The starting design was an 81-residue minibinder that laid four β-strands against endoribonuclease YbeY from Campylobacter fetus subsp. fetus. All structures and outcomes here were predicted by computation, not measured.

Target: MIICNDSYPSVLDKIADMLTKAEVELVFVSNEEMREINRDKRGMDKTTDVLSFPLTYVPHFPIGSIVINTDLASSKALELGHSTDDEIALLFTHGLLHILGFDHENDDGEMRRKEISIMEHMGLPKSLIVRNGC

Starting binder: MRKFDFKFFVLLHQLKDGIFRPMGFVTVIEDGEEQVLQFRARKDEGEEPMILLASMKGEELDEELVEAVKKEAEKLIKELQ

On one side, binder Phe9, Leu11 and Phe25 covered a patch formed by target Ile37, Lys41 and Phe53. On the other, binder Met50 and Leu52 met the target loop carrying Leu55, Val58 and Phe61. Binder Arg21 and Arg40 formed salt bridges with target Glu23 and Glu25, respectively.

## Variant 1: F9L and L11V

The F9L and L11V substitutions were predicted to reduce affinity. Binder Leu9 lost the phenylalanine's packing against target Ile37 and Lys41, while position 11 exchanged target Ile37 for Val27. The smaller side chains probably fell short of the target helix. The starting design remained the current lead.

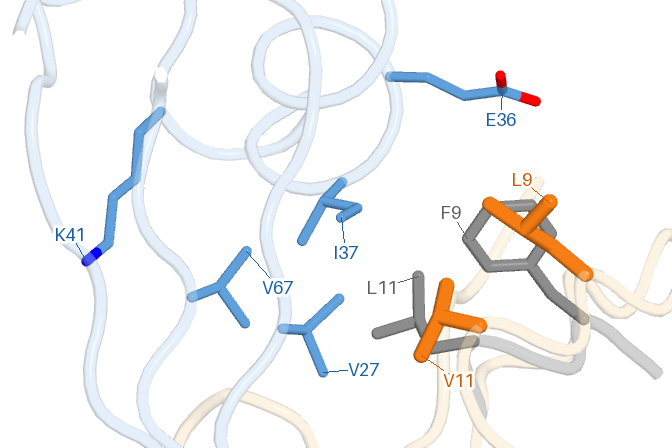
F9L and L11V near target Val27, Ile37 and Lys41, with old side chains gray, new ones orange and target residues blue. In every panel, a dashed line is a polar contact in that particular model; the text goes by what most predictions agree on, which may be fewer bonds.

## Variant 2: L52V and A54Q

After L52V and A54Q, the modelled interface was more stable, and this became the current lead. Binder Ala54 had only grazed target Leu55; glutamine packed against it and hydrogen-bonded to target Thr56 and the Pro54 backbone. Binder Val52 gave up target Leu55 but kept Val58 and Phe61. Satisfying the loop's polar groups may explain the gain.

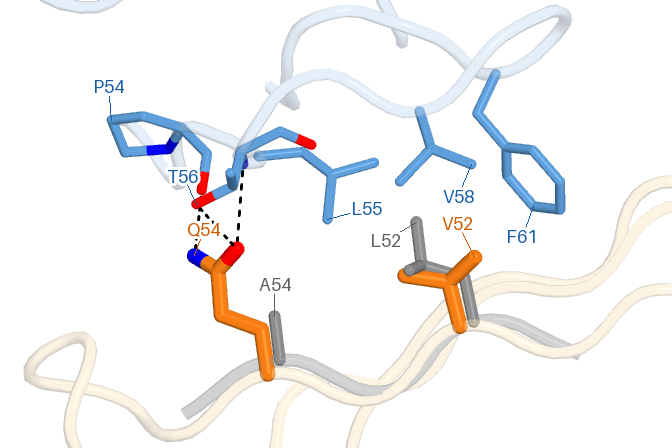
L52V and A54Q with target Pro54, Leu55, Thr56, Val58 and Phe61.

## Variant 3: R21V and R42V

The R21V and R42V variant was expected to bind far less tightly than the current lead. Binder Arg21 had paired with target Glu23 and touched Ile3, while binder Arg42 had rested on target Phe61. The variant could not be placed reliably, so a lost salt bridge is only a possible explanation.

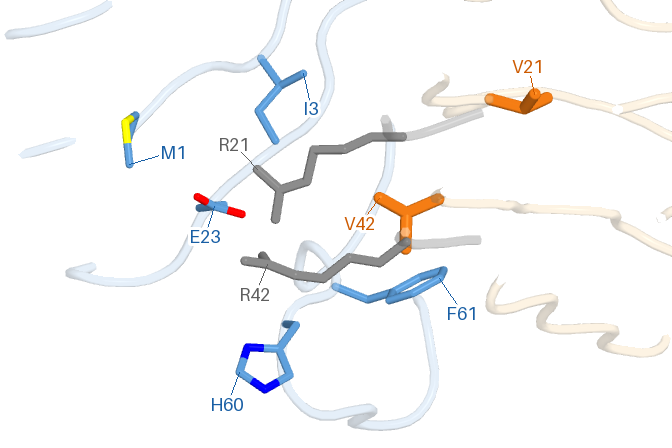
R21V and R42V with target Ile3, Glu23, His60 and Phe61.

## Variant 4: Q14L and Q54F

Q14L with Q54F was predicted to disfavor complex formation. Binder position 14 touched target Ile3 either way. Binder Phe54 lay against target Leu55, Thr56 and Val58 but could not make glutamine's hydrogen bonds, and the extra packing apparently did not compensate.

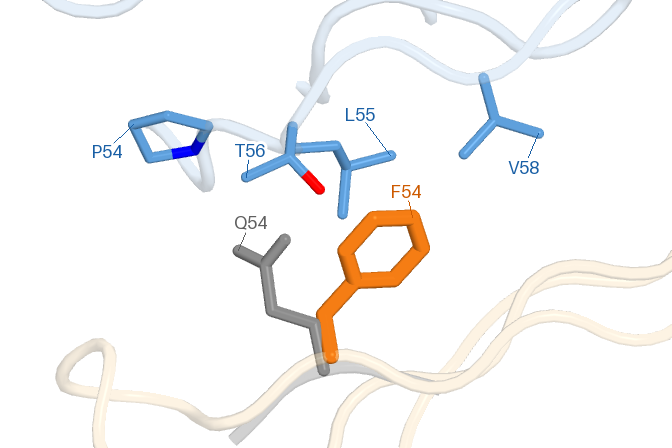
Q54F with target Pro54, Leu55, Thr56 and Val58.

## Variant 5: L11I and F25Y

L11I and F25Y gave a far poorer predicted binder, and the pose shifted. Binder position 11 left target Val27 and Ile37 for Phe53. Binder Tyr25 retained target Lys41 and Phe53 and added a hydrogen bond to the Pro54 backbone. Accommodating either the hydroxyl or the branched isoleucine may have displaced the sheet.

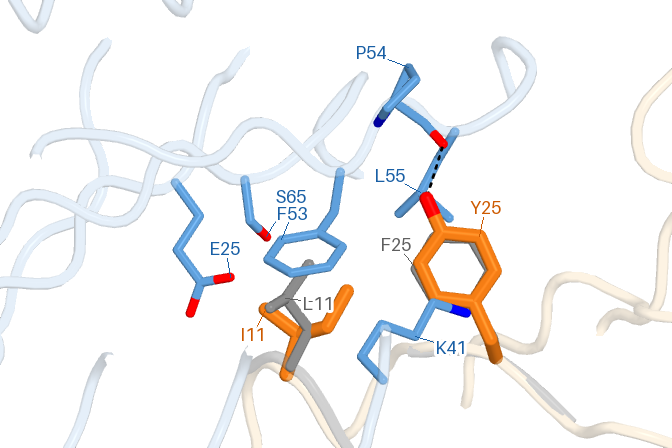
L11I and F25Y near target Lys41, Phe53 and Pro54, with the old binder overlaid on the new pose.

## Variant 6: H13A and S55D

H13A and S55D were computed to enhance affinity, and both were carried forward. Binder Ala13 kept histidine's backbone hydrogen bond to target Asn5, and binder position 55 had no persistent contact before or after. The contacts do not explain this gain.

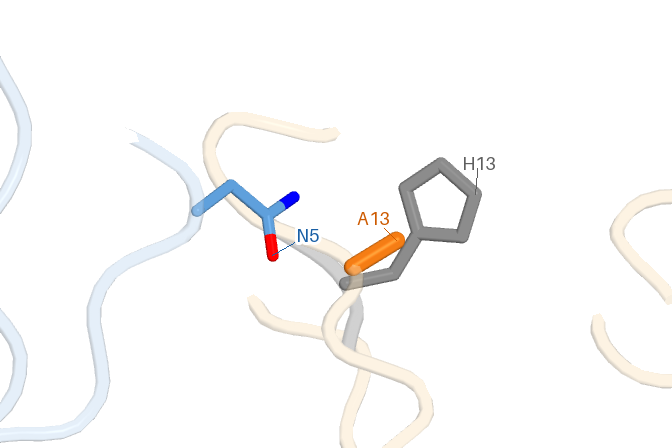
H13A beside target Asn5.

## Variant 7: F9K and F25W

With F9K and F25W, the modelled interface was far less stable. Binder Lys9 lost the ring's contacts with target Ile37 and Lys41, although binder Trp25 reached Ile37 as well as Lys41 and Phe53. Hydrogen bonds from binder Gln38 and Arg40 to the target backbone also disappeared. Both the added bulk and a positive charge near target Lys41 could have contributed.

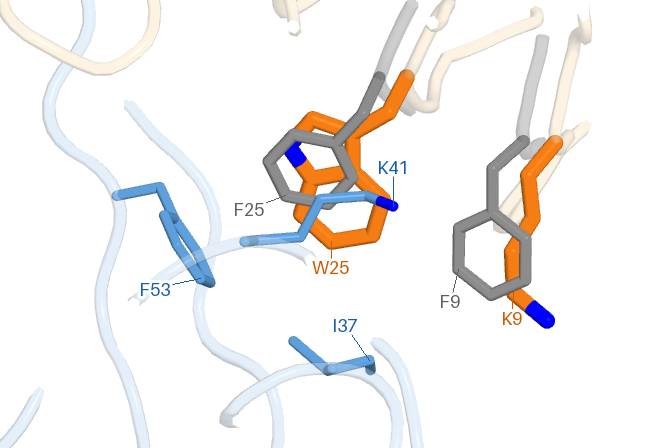
F9K and F25W with target Ile37, Lys41 and Phe53.

## Variant 8: F25Y and Q54W

The F25Y and Q54W variant was expected to bind much less tightly. Binder Tyr25 kept target Lys41 but lost Phe53. Binder Trp54 covered target Leu55 and Val58, retaining the hydrogen bond to the Thr56 backbone but not glutamine's others. Either substitution could have spoiled the fit.

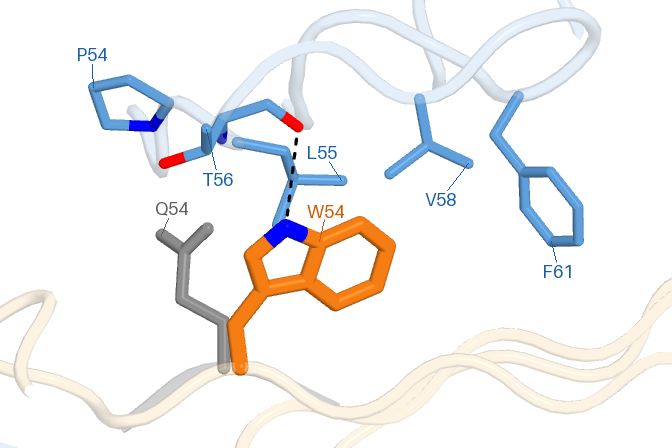
Q54W with target Pro54, Leu55, Thr56 and Val58.

## Variant 9: F25Y and M50L

F25Y with M50L was predicted to strongly disfavor complex formation. Both kept their partners: target Lys41 and Phe53 for the tyrosine, target Phe61 for the leucine. However, binder Phe9 slipped from target Ile37 and Lys41 to Asp40. Tyrosine's recurrence in large losses suggests that its hydroxyl disturbed this patch, though it was never tested alone.

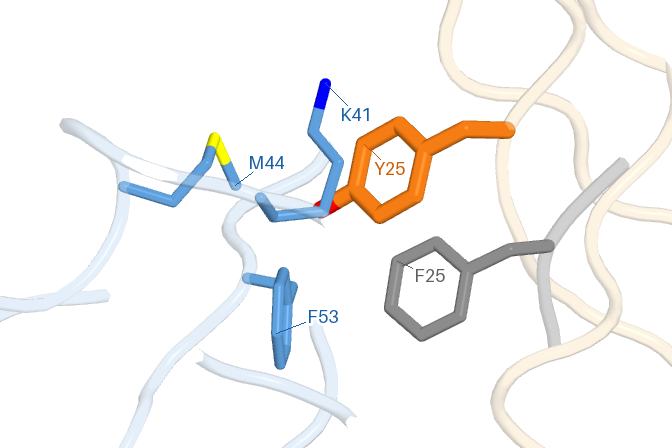
F25Y with target Lys41, Met44 and Phe53.

## Variant 10: F9Y and Q38I

F9Y and Q38I made a better predicted binder, which became the current lead. Binder Tyr9 preserved the packing against target Ile37 and Lys41 and added a hydrogen bond to Glu33. Binder Ile38 traded a hydrogen bond to the target Pro54 backbone for nonpolar contact with Phe53. Together these apparently outweighed the loss of binder Gln54's bonds to target Thr56.

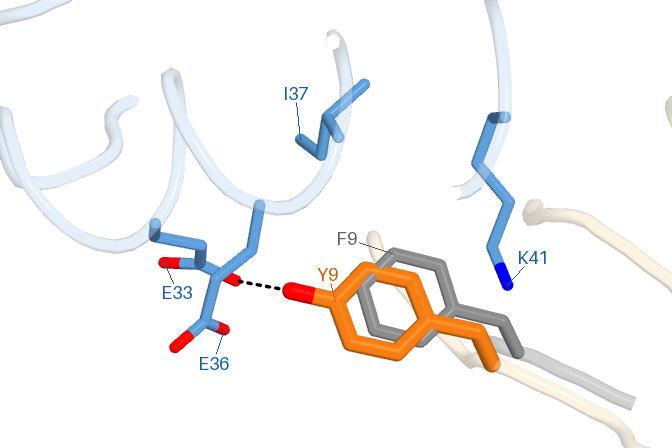
F9Y with target Glu33, Ile37 and Lys41.

## Variant 11: I38Q and R40H

I38Q and R40H lowered predicted affinity. The restored binder Gln38 only brushed target Phe53. Binder His40 still touched target Leu55 and Phe61, but replaced the Glu25 salt bridge with a hydrogen bond and lost the bonds to Ser65 and the Phe53 backbone. Shorter and mostly uncharged, histidine probably could not sustain arginine's network.

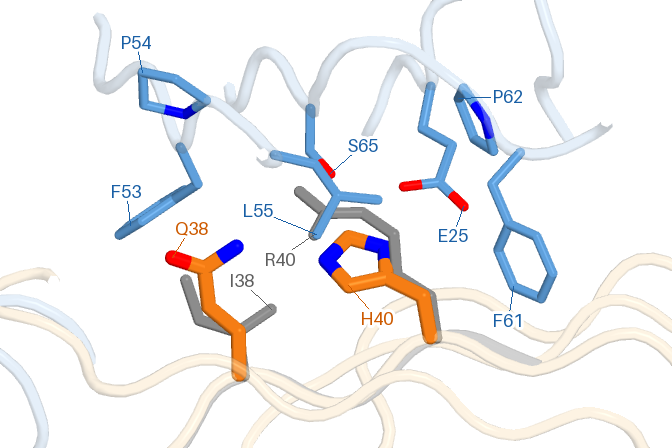
I38Q and R40H with target Glu25, Phe53, Leu55, Phe61 and Ser65.

## Variant 12: P22I and E34K

After P22I and E34K, the modelled interface was more stable, and both entered the current lead. Neither position had made steady contact before. Binder Lys34 now hydrogen-bonded to the target Asp40 backbone, while binder Ile22 just grazed target Glu25. The new bond may have helped, as may removing a proline from a β-strand.

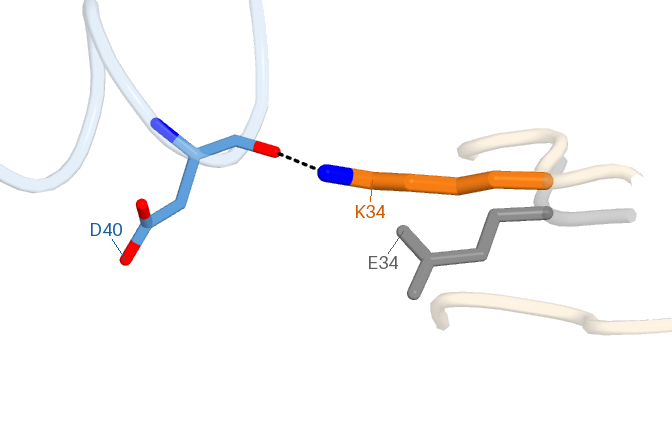
E34K beside target Asp40.

## Variant 13: F25A and T27G

The F25A and T27G variant was expected to bind far more weakly. Binder Phe25 had nestled among target Ile37, Lys41 and Phe53, and binder Thr27 had hydrogen-bonded to that lysine. Neither replacement held any contact, probably leaving a hollow in the interface.

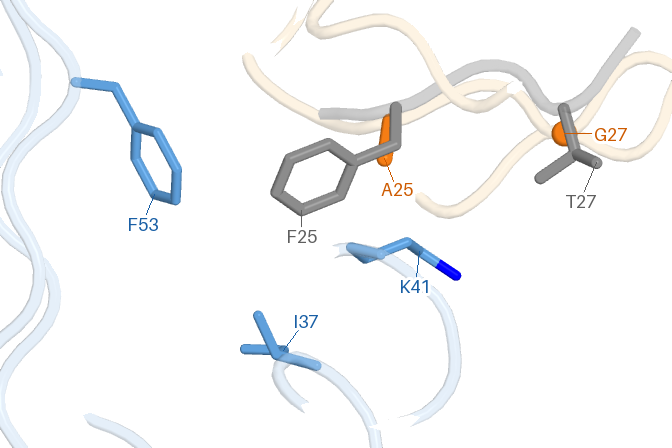
F25A and T27G with target Ile37, Lys41 and Phe53.

## Variant 14: Q14K and F25L

Q14K with F25L was computed to disfavor complex formation. Binder Lys14 preserved the hydrogen bond to the target Cys4 backbone. Binder Leu25 kept target Lys41 but lost Ile37 and Phe53, suggesting that hydrophobicity without the ring's reach was insufficient.

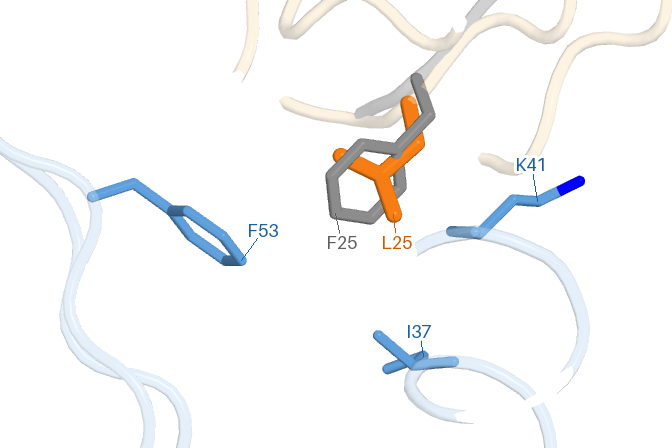
F25L with target Ile37, Lys41 and Phe53.

## Variant 15: A13V and Q14N

A13V and Q14N left predicted binding on par with the current lead and were not kept. Binder Val13 retained the backbone hydrogen bond to target Asn5, which needs no particular side chain. Binder Asn14 exchanged a bond to target Cys4 for one to Asn5 and touched Ile3, apparently an even trade.

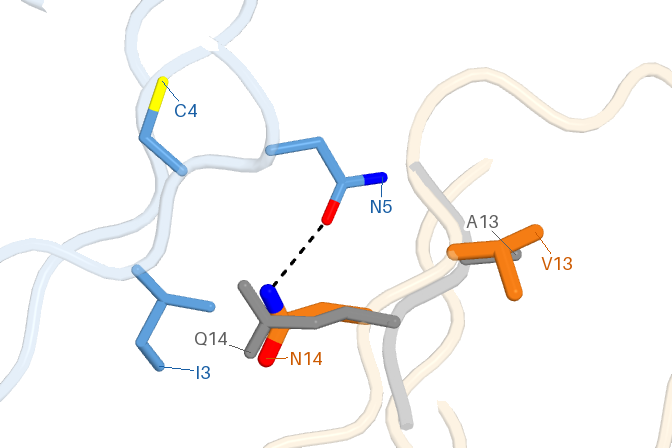
A13V and Q14N with target Ile3, Cys4 and Asn5.

## Variant 16: R21F and M56E

R21F and M56E were predicted to reduce affinity. Binder Phe21 touched target Ile3 and Glu23 but could not form the salt bridge. Binder Glu56 kept target Phe53, lost Lys41 and paired with target Arg42. That new ion pair seemingly did not repay the losses.

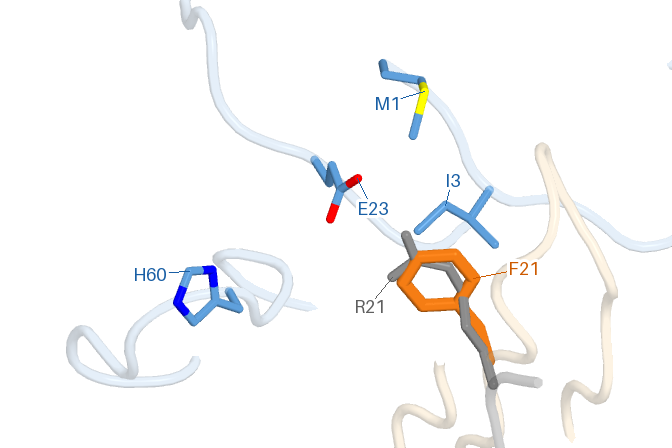
R21F with target Met1, Ile3, Glu23 and His60.

## Variant 17: Q14M and R21I

With Q14M and R21I, the modelled interface was less stable. Binder Met14 lay along target Ile3, Cys4 and Asn5 without glutamine's hydrogen bond, and binder Ile21 kept target Ile3 but lost Glu23. Binder Ala13's backbone bond also went. Nonpolar contact again seemed a poor replacement for polar pairing.

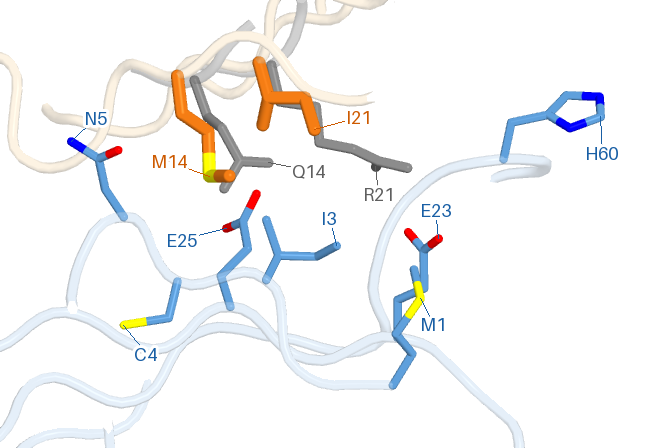
Q14M and R21I with target Ile3, Cys4, Asn5 and Glu23.

## The final design

Variant 12 was the best overall, with far better predicted binding than the start. It carried F9Y, H13A, P22I, E34K, Q38I, L52V, A54Q and S55D, and its interface was modelled with confidence.

Final binder: MRKFDFKFYVLLAQLKDGIFRIMGFVTVIEDGEKQVLIFRARKDEGEEPMIVLQDMKGEELDEELVEAVKKEAEKLIKELQ

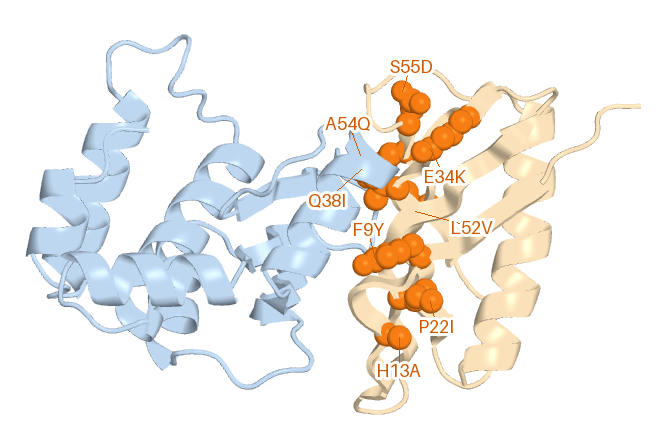
The final complex, with the target pale blue, the binder pale orange and substituted side chains as orange spheres.

## What this target wants

The predictions favor aromatic rings against target Ile37, Lys41 and Phe53: phenylalanine at binder position 25 and tyrosine or phenylalanine at 9, supported by isoleucine at 38. They favor arginines at binder positions 21 and 40, opposite target Glu23 and Glu25. Along the target loop from Pro54 to Phe61, they favor nonpolar side chains at binder positions 50 and 52, with a glutamine at 54 that can bond to the backbone. Binder Lys34 offers a similar bond at the target helix.

Because substitutions came in pairs, individual contributions remain inferred. Still, the predictions argue against shrinking, enlarging or hydroxylating binder Phe25, removing the ring at 9, placing large aromatics at 54, or giving up either arginine's salt bridge.